Reshaping a minibinder against a YlbF family regulator

The starting design was an 89-residue helical minibinder, set against a YlbF family regulator from Anaerostipes sp. 992a. Every structure and binding effect described here was computed, not measured.

Target sequence: MTHRLIDSIKQSDYYRDYQECLKALKKKKDVYERFNQFRRQYYALTKDGQENFSEIEKLQQEYHALLVDTDVVEFMDAEDKVCAVMKDMYDTIAEGLEFDMDFMEG

Starting binder: MSEEEKKAVERLLKRLEYDARQAIEKGKGDPEDIRRLLAAVERVGRAFQAGEDLKALLRELAEEVYRFAKSAGVDPTFAEYVIAGLLAN

A model of the two together, with the target as the first chain:
Amino acid sequence: MTHRLIDSIKQSDYYRDYQECLKALKKKKDVYERFNQFRRQYYALTKDGQENFSEIEKLQQEYHALLVDTDVVEFMDAEDKVCAVMKDMYDTIAEGLEFDMDFMEG
Amino acid sequence: MSEEEKKAVERLLKRLEYDARQAIEKGKGDPEDIRRLLAAVERVGRAFQAGEDLKALLRELAEEVYRFAKSAGVDPTFAEYVIAGLLAN
């Protein structure tokens, strides 16, 4: 079952677009490395529910040219769409298994 | 505005329209938040086509993105990144 779900995602236009965007981004070695640096720093500022709004603003200002780079923007959009598909599939599986979720609703 | 920035604006607006349509289709999110998001998208789009300054409208859009994302369960990261990049320039 899991392999069939993975194969379905890999055959999708979303996954193909993600791979093409990733390939394009990786051709810009310096941009790709700075994007990875940005994401690591952003993750560090947000991972524990920390309210580091001032530091996040400084980080975004420091990397502002990166955040409007066409290859970065296209990659971010494509990656997020694949992640959204994965989330939808996870949610559908969880609902189909009928786990007790009463604690979530209260 | 540079050609990259123009493409970023276009991608941003297209993506937010897509997110709003998905939320409507799935019955997620407060309808008022969706309406306000789309109104903010339209205001940015009009100013963009008119060659007007976008900064105040992009700040308003960011607020509507945050509200929409919270009620609809959408990850706002893409939109927040692009808006932040556009505002810094």

The binder met the target mainly through two helices. Its first helix ran from the target's V68 past the acidic E74, D77 and D80, and reached Y14 and D88. Its fourth helix lay against a largely hydrophobic surface that included the target's F38, Y42, L67, V73 and M76. Each round mutated the best design so far, the parent.

1. The first round tried E5R+R15E+D75H. Binder E5 had rested on the target's V68, R15 had formed salt bridges with D77 and D80 and leaned on K81, and D75 had sat near the like-charged D80. Carrying these mutations, the modelled complex appeared far less stable than the parent's. No reliable pose emerged. A glutamate facing two aspartates was a plausible cause, though the three changes were not separated.

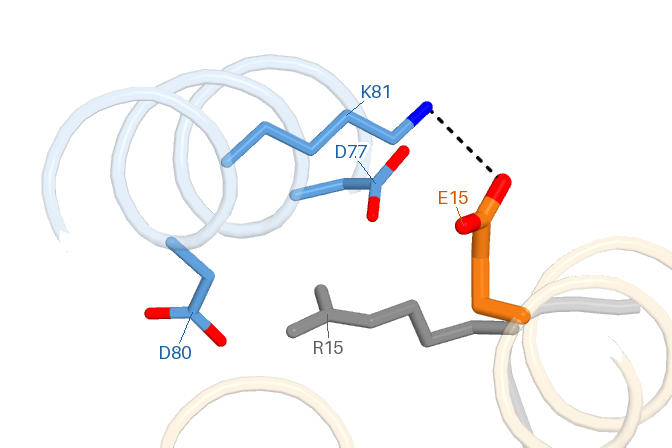
R15E beside target D77, D80 and K81, with the old side chain gray, the new one orange and target residues blue. Throughout, dashed lines are the polar contacts of just the one model drawn; some don't hold up in repeat predictions, and the text doesn't count them.

2. Y66R changed a tyrosine in the binder's third helix that had no consistent contact with the target. In silico, the variant's affinity was on par with the parent's. The arginine found no partner either, which probably explained the indifference, although the backbone of binder G73 gained a hydrogen bond to the target's K87. The parent stayed.

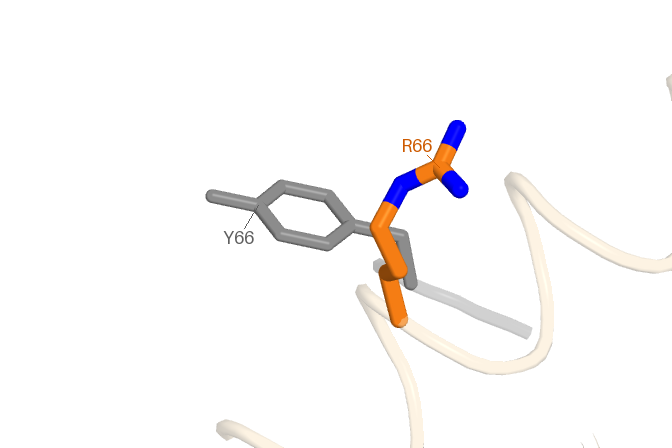
Y66R, with no target residue near enough to be drawn.

3. Y18R replaced the binder tyrosine that hydrogen-bonded to the target's Y14. The mutation was expected to weaken binding greatly. The variant could not be placed with confidence, so there were no new contacts to read. Losing the bond to Y14 may have mattered, as may bringing a positive charge near the target's K81.

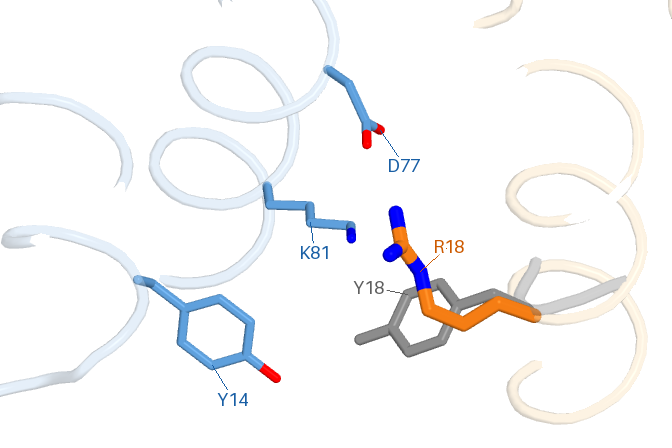
Y18R laid onto the earlier design's pose, with target Y14, D77 and K81.

4. Next came E4Q+R11I+N89Q. Binder E4 had been near the target's like-charged D69, and N89 had hydrogen-bonded to H64. R11 had lain on the target's V73 and D77, forming salt bridges with E74 and D77 but also approaching K81. This variant was predicted to bind better, and it became the parent. I11 kept the packing on V73 and D77, Q4 grazed V68, D69 and T70, and Q89 made no lasting contact. Binder K7 now paired with the target's E74. Relief of two charge repulsions may have helped, but no single mutation could take the credit.

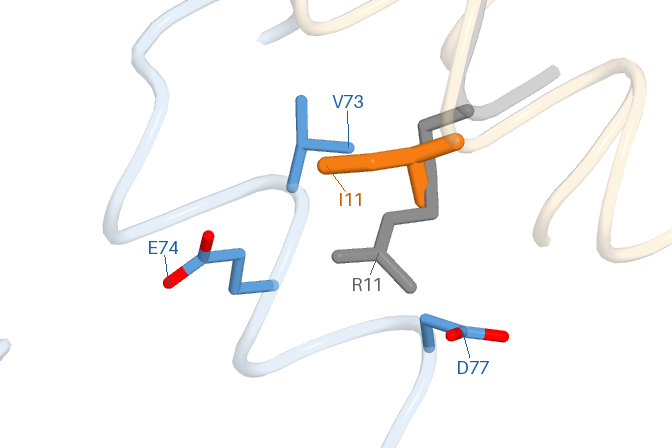
R11I with target V73, E74 and D77.

5. Y18R was tried on the new parent, where the tyrosine both bonded to the target's Y14 and packed on K81. Here the mutation lowered predicted binding. The arginine formed a salt bridge with the target's D77 but sat close to K81, and binder E5, K7 and R15 each lost a contact. The new salt bridge apparently could not make up for what the neutral aromatic ring had supplied.

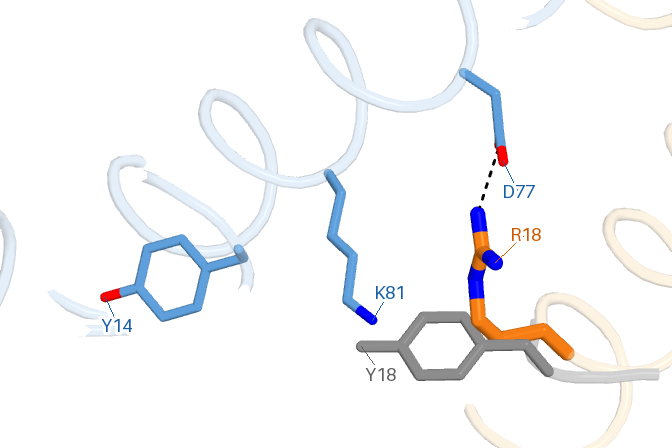
Y18R with target Y14, D77 and K81.

6. Q4E+K7R+V82Q altered three binder residues. Q4 had skimmed the target's V68, D69 and T70, K7 had touched T70 and paired with E74, and V82 had packed on V73. The variant was computed to bind far less tightly than the parent, and it had no dependable pose. Pressing a polar glutamine against the hydrophobic V73 was a reasonable suspect, though it was never tested alone.

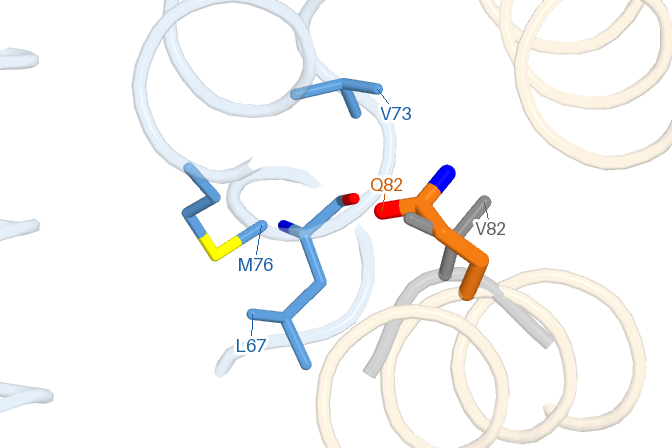
V82Q with target L67, V73 and M76.

7. A8I+Y81W+A88V enlarged three binder side chains. A8 had touched the target's V68, Y81 had packed on F38, Y42, L67 and M76, and A88 had rested on H64. With these mutations, the predicted complex appeared much less stable. Yet each new residue reached more of the target: I8 added T70 and V73, W81 added F35 and R39, and V88 added Q61. Meanwhile, binder E5, I11 and R15 lost contacts, and K28 approached the target's like-charged K87. The combined bulk may have disturbed the seating of the first helix.

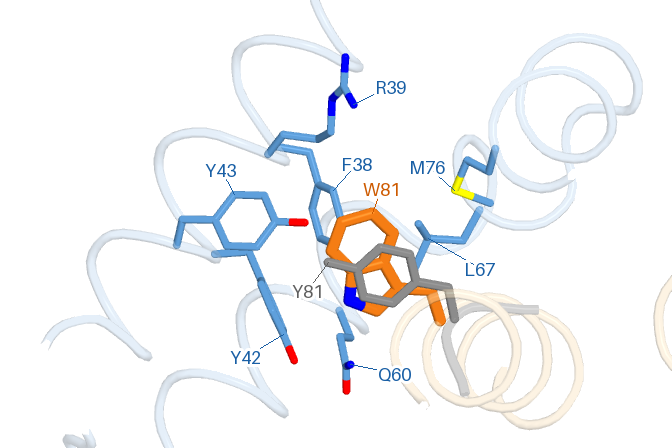
Y81W with target residues including F38, R39, Y42, L67 and M76.

8. A88T changed only the binder alanine on the target's H64. The computed affinity was level with the parent's, and the mutation was not kept. Threonine touched both H64 and Q61, suggesting that this polar edge had room for a small branched side chain but offered little in return.

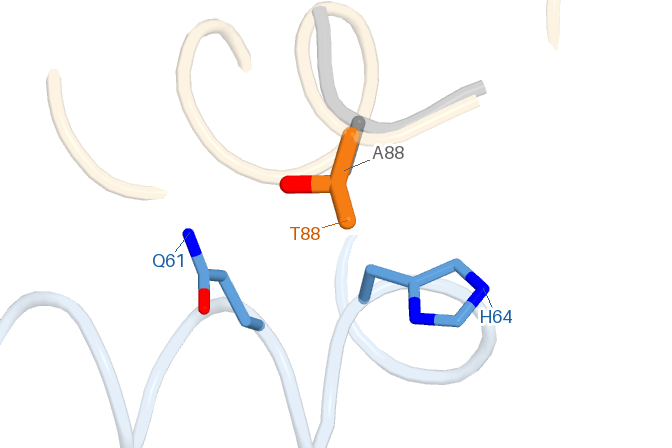
A88T with target Q61 and H64.

9. R15H replaced a well-connected binder arginine. It had formed salt bridges with the target's D77 and D80, hydrogen-bonded to the D77 backbone, and packed on D80 and K81. The mutation was expected to improve binding, and it was carried forward. Histidine hydrogen-bonded to D77 and packed on D80. Elsewhere, binder K7 lost its salt bridge, while D19 and K28 came near like charges on the target. Those contacts did not readily explain the gain. Perhaps a compact, mostly neutral donor suited a spot where the two aspartates lay beside a lysine.

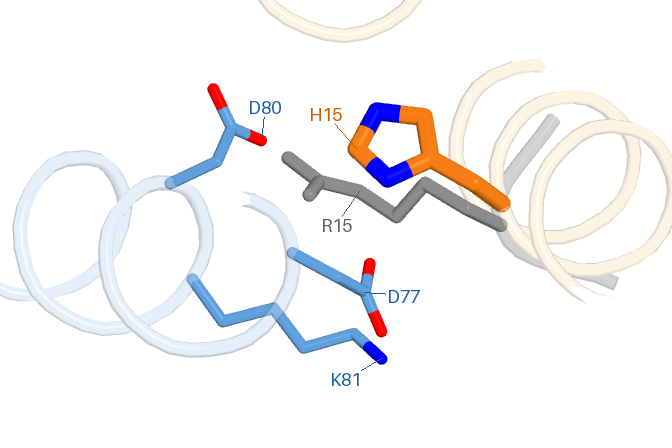
R15H with target D77, D80 and K81.

10. G85Y put a large ring in place of a binder glycine that lightly touched the target's H64, L67 and V68. By prediction, the variant bound far worse, and no convincing pose was found. The fourth helix probably passed too close to the target here to admit a tyrosine.

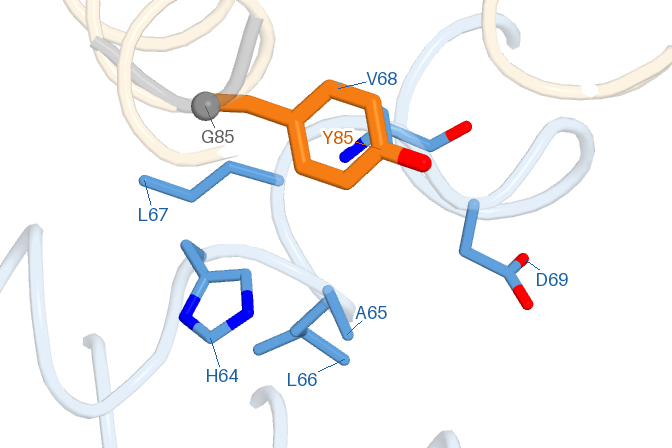
G85Y laid onto the earlier design's pose, with the target stretch from H64 to D69.

11. L86F changed the binder leucine that packed on the target's V68. Here the mutation lowered modelled binding. Phenylalanine still touched V68 but gained no other partner, and binder E5 lost its contact with that valine. The rigid ring may have fitted this spot less well than the more adaptable leucine.

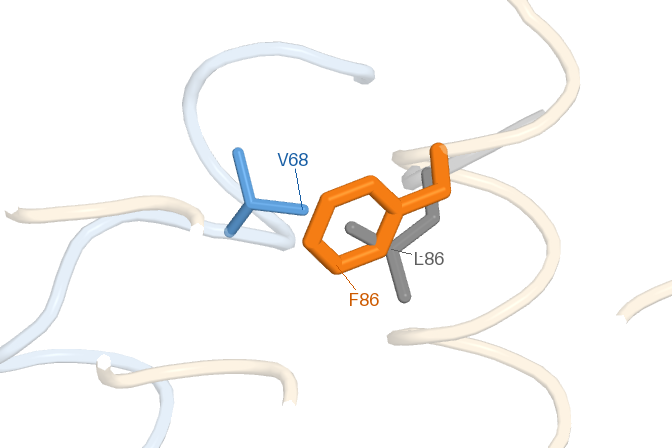
L86F with target V68.

12. Y81N shrank the binder tyrosine that lay among the target's F38, Y42, L67 and M76. The variant was predicted to bind more tightly, and it became the parent. Asparagine kept the contacts with F38 and L67 and added a hydrogen bond to Q60. Binder Y66 now packed on the target's F53, and binder T77 on Y42. The smaller residue seemed to let its neighbours settle closer, while its amide found a polar partner beside the hydrophobic patch.

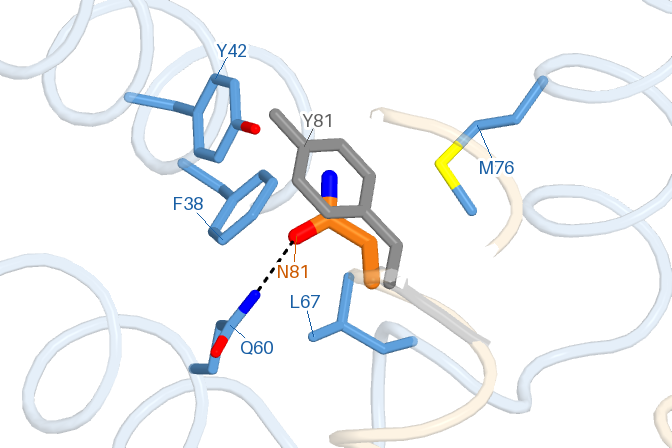
Y81N with target F38, Y42, Q60, L67 and M76.

13. E5F replaced a binder glutamate that by now only brushed the target's V68. Carrying it, the modelled complex appeared as stable as the parent's, so the parent stayed. The phenylalanine made no persistent contact, and presumably lay too far out to use its hydrophobic surface.

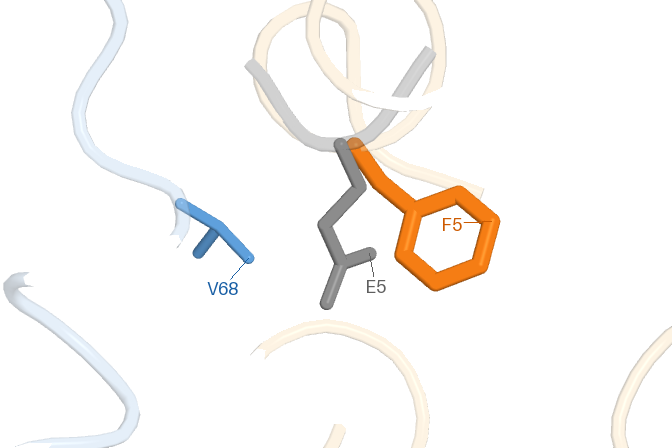
E5F with target V68.

14. A88G removed the binder methyl group that rested on the target's H64. In silico, affinity matched the parent's, and the mutation was set aside. Glycine retained only a faint contact with H64. Together with the threonine result, this suggested that position 88 contributed little.

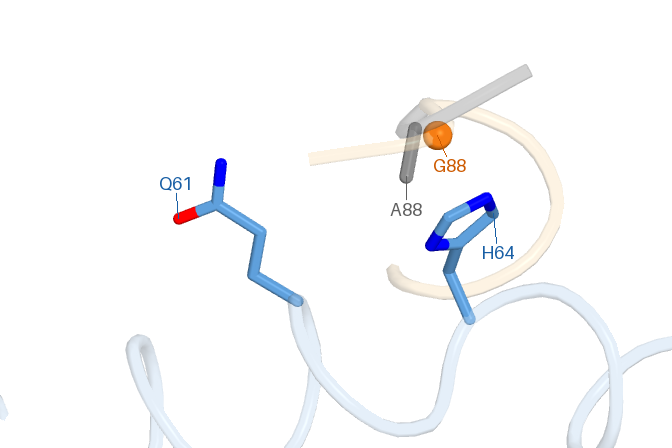
A88G with target Q61 and H64.

15. A8V enlarged the binder alanine on the target's V68. It was expected to leave binding as it was, and was not adopted. Valine reached V73 as well as V68, binder Q4 hydrogen-bonded to the V68 backbone, and K7 regained its salt bridge with the target's E74. Why these additions brought no clear benefit was not evident from the contacts.

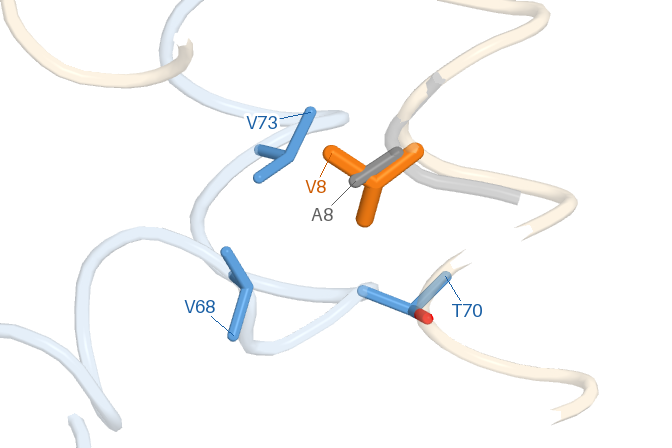
A8V with target V68, T70 and V73.

16. Q4E+I11R+N81L restored two starting residues and changed a third. Binder Q4 had grazed the target's V68, D69 and T70, I11 had packed on V73 and D77, and N81 had touched F38 and L67 and bonded to Q60. The variant was predicted to bind about equally, and the parent stayed. R11 recovered its salt bridges with the target's E74 and D77, but it again approached K81, and E4 again sat near D69. L81 packed on F38, Y42 and Q60, while binder Y18 lost its hydrogen bond and Y66 its packing. Gains and losses may have cancelled, or each change may have mattered little.

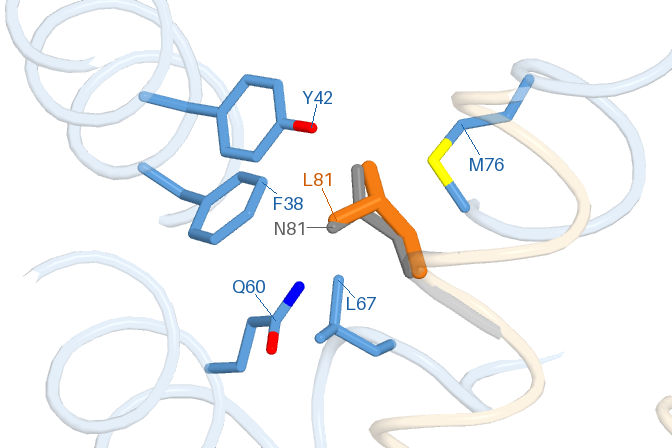
N81L with target F38, Y42, Q60, L67 and M76.

17. Q4K put a positive charge in place of the binder glutamine that skimmed the target's V68, D69 and T70. Here predicted binding held steady, and the mutation was not retained. Lysine formed a salt bridge with D69, while binder Y66 lost its contact with the target's F53. An ion pair at the edge of the interface, probably exposed to water, may have been worth little.

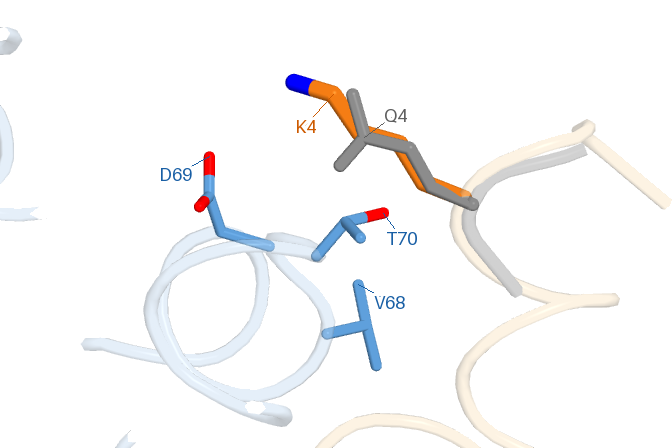
Q4K with target V68, D69 and T70.

The best design was the one from round 12, carrying E4Q+R11I+R15H+Y81N+N89Q. It was predicted to bind far better than the start, with a confidently modelled interface.

Final binder: MSEQEKKAVEILLKHLEYDARQAIEKGKGDPEDIRRLLAAVERVGRAFQAGEDLKALLRELAEEVYRFAKSAGVDPTFAENVIAGLLAQ

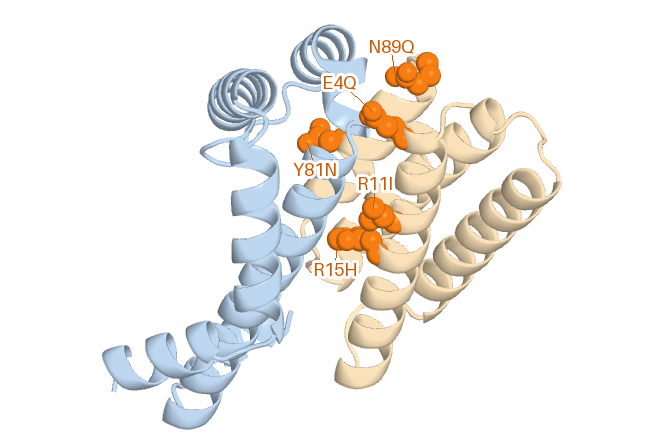
The whole final complex, with the target pale blue, the binder pale orange and the side chains that differ from the start as orange spheres.

What did this target want? The predictions favored a close hydrophobic fit over its V68, V73 and M76, supplied by binder A8, I11, F78, V82 and L86, although arginine at 11 was tolerated in combination. Along the first helix, they favored histidine at 15, hydrogen-bonding to the target's D77, and tyrosine at 18, reaching its Y14 and K81. Binder K26 also paired with the target's D88, though it was never varied. At binder position 81, they favored something smaller than tyrosine: asparagine bonded to the target's Q60, with binder Y66 and T77 settling on F53 and Y42. Leucine also served at 81 in one combination.

The predictions argued against a large ring at binder position 85, phenylalanine at 86 and arginine at 18. Less certainly, since these came with other mutations, they argued against an acid at 15, a polar residue at 82 and tryptophan at 81. Binder positions 4, 5 and 88 were forgiving of the single changes tried. Extra bulk and extra salt bridges were no guarantee of better predicted binding.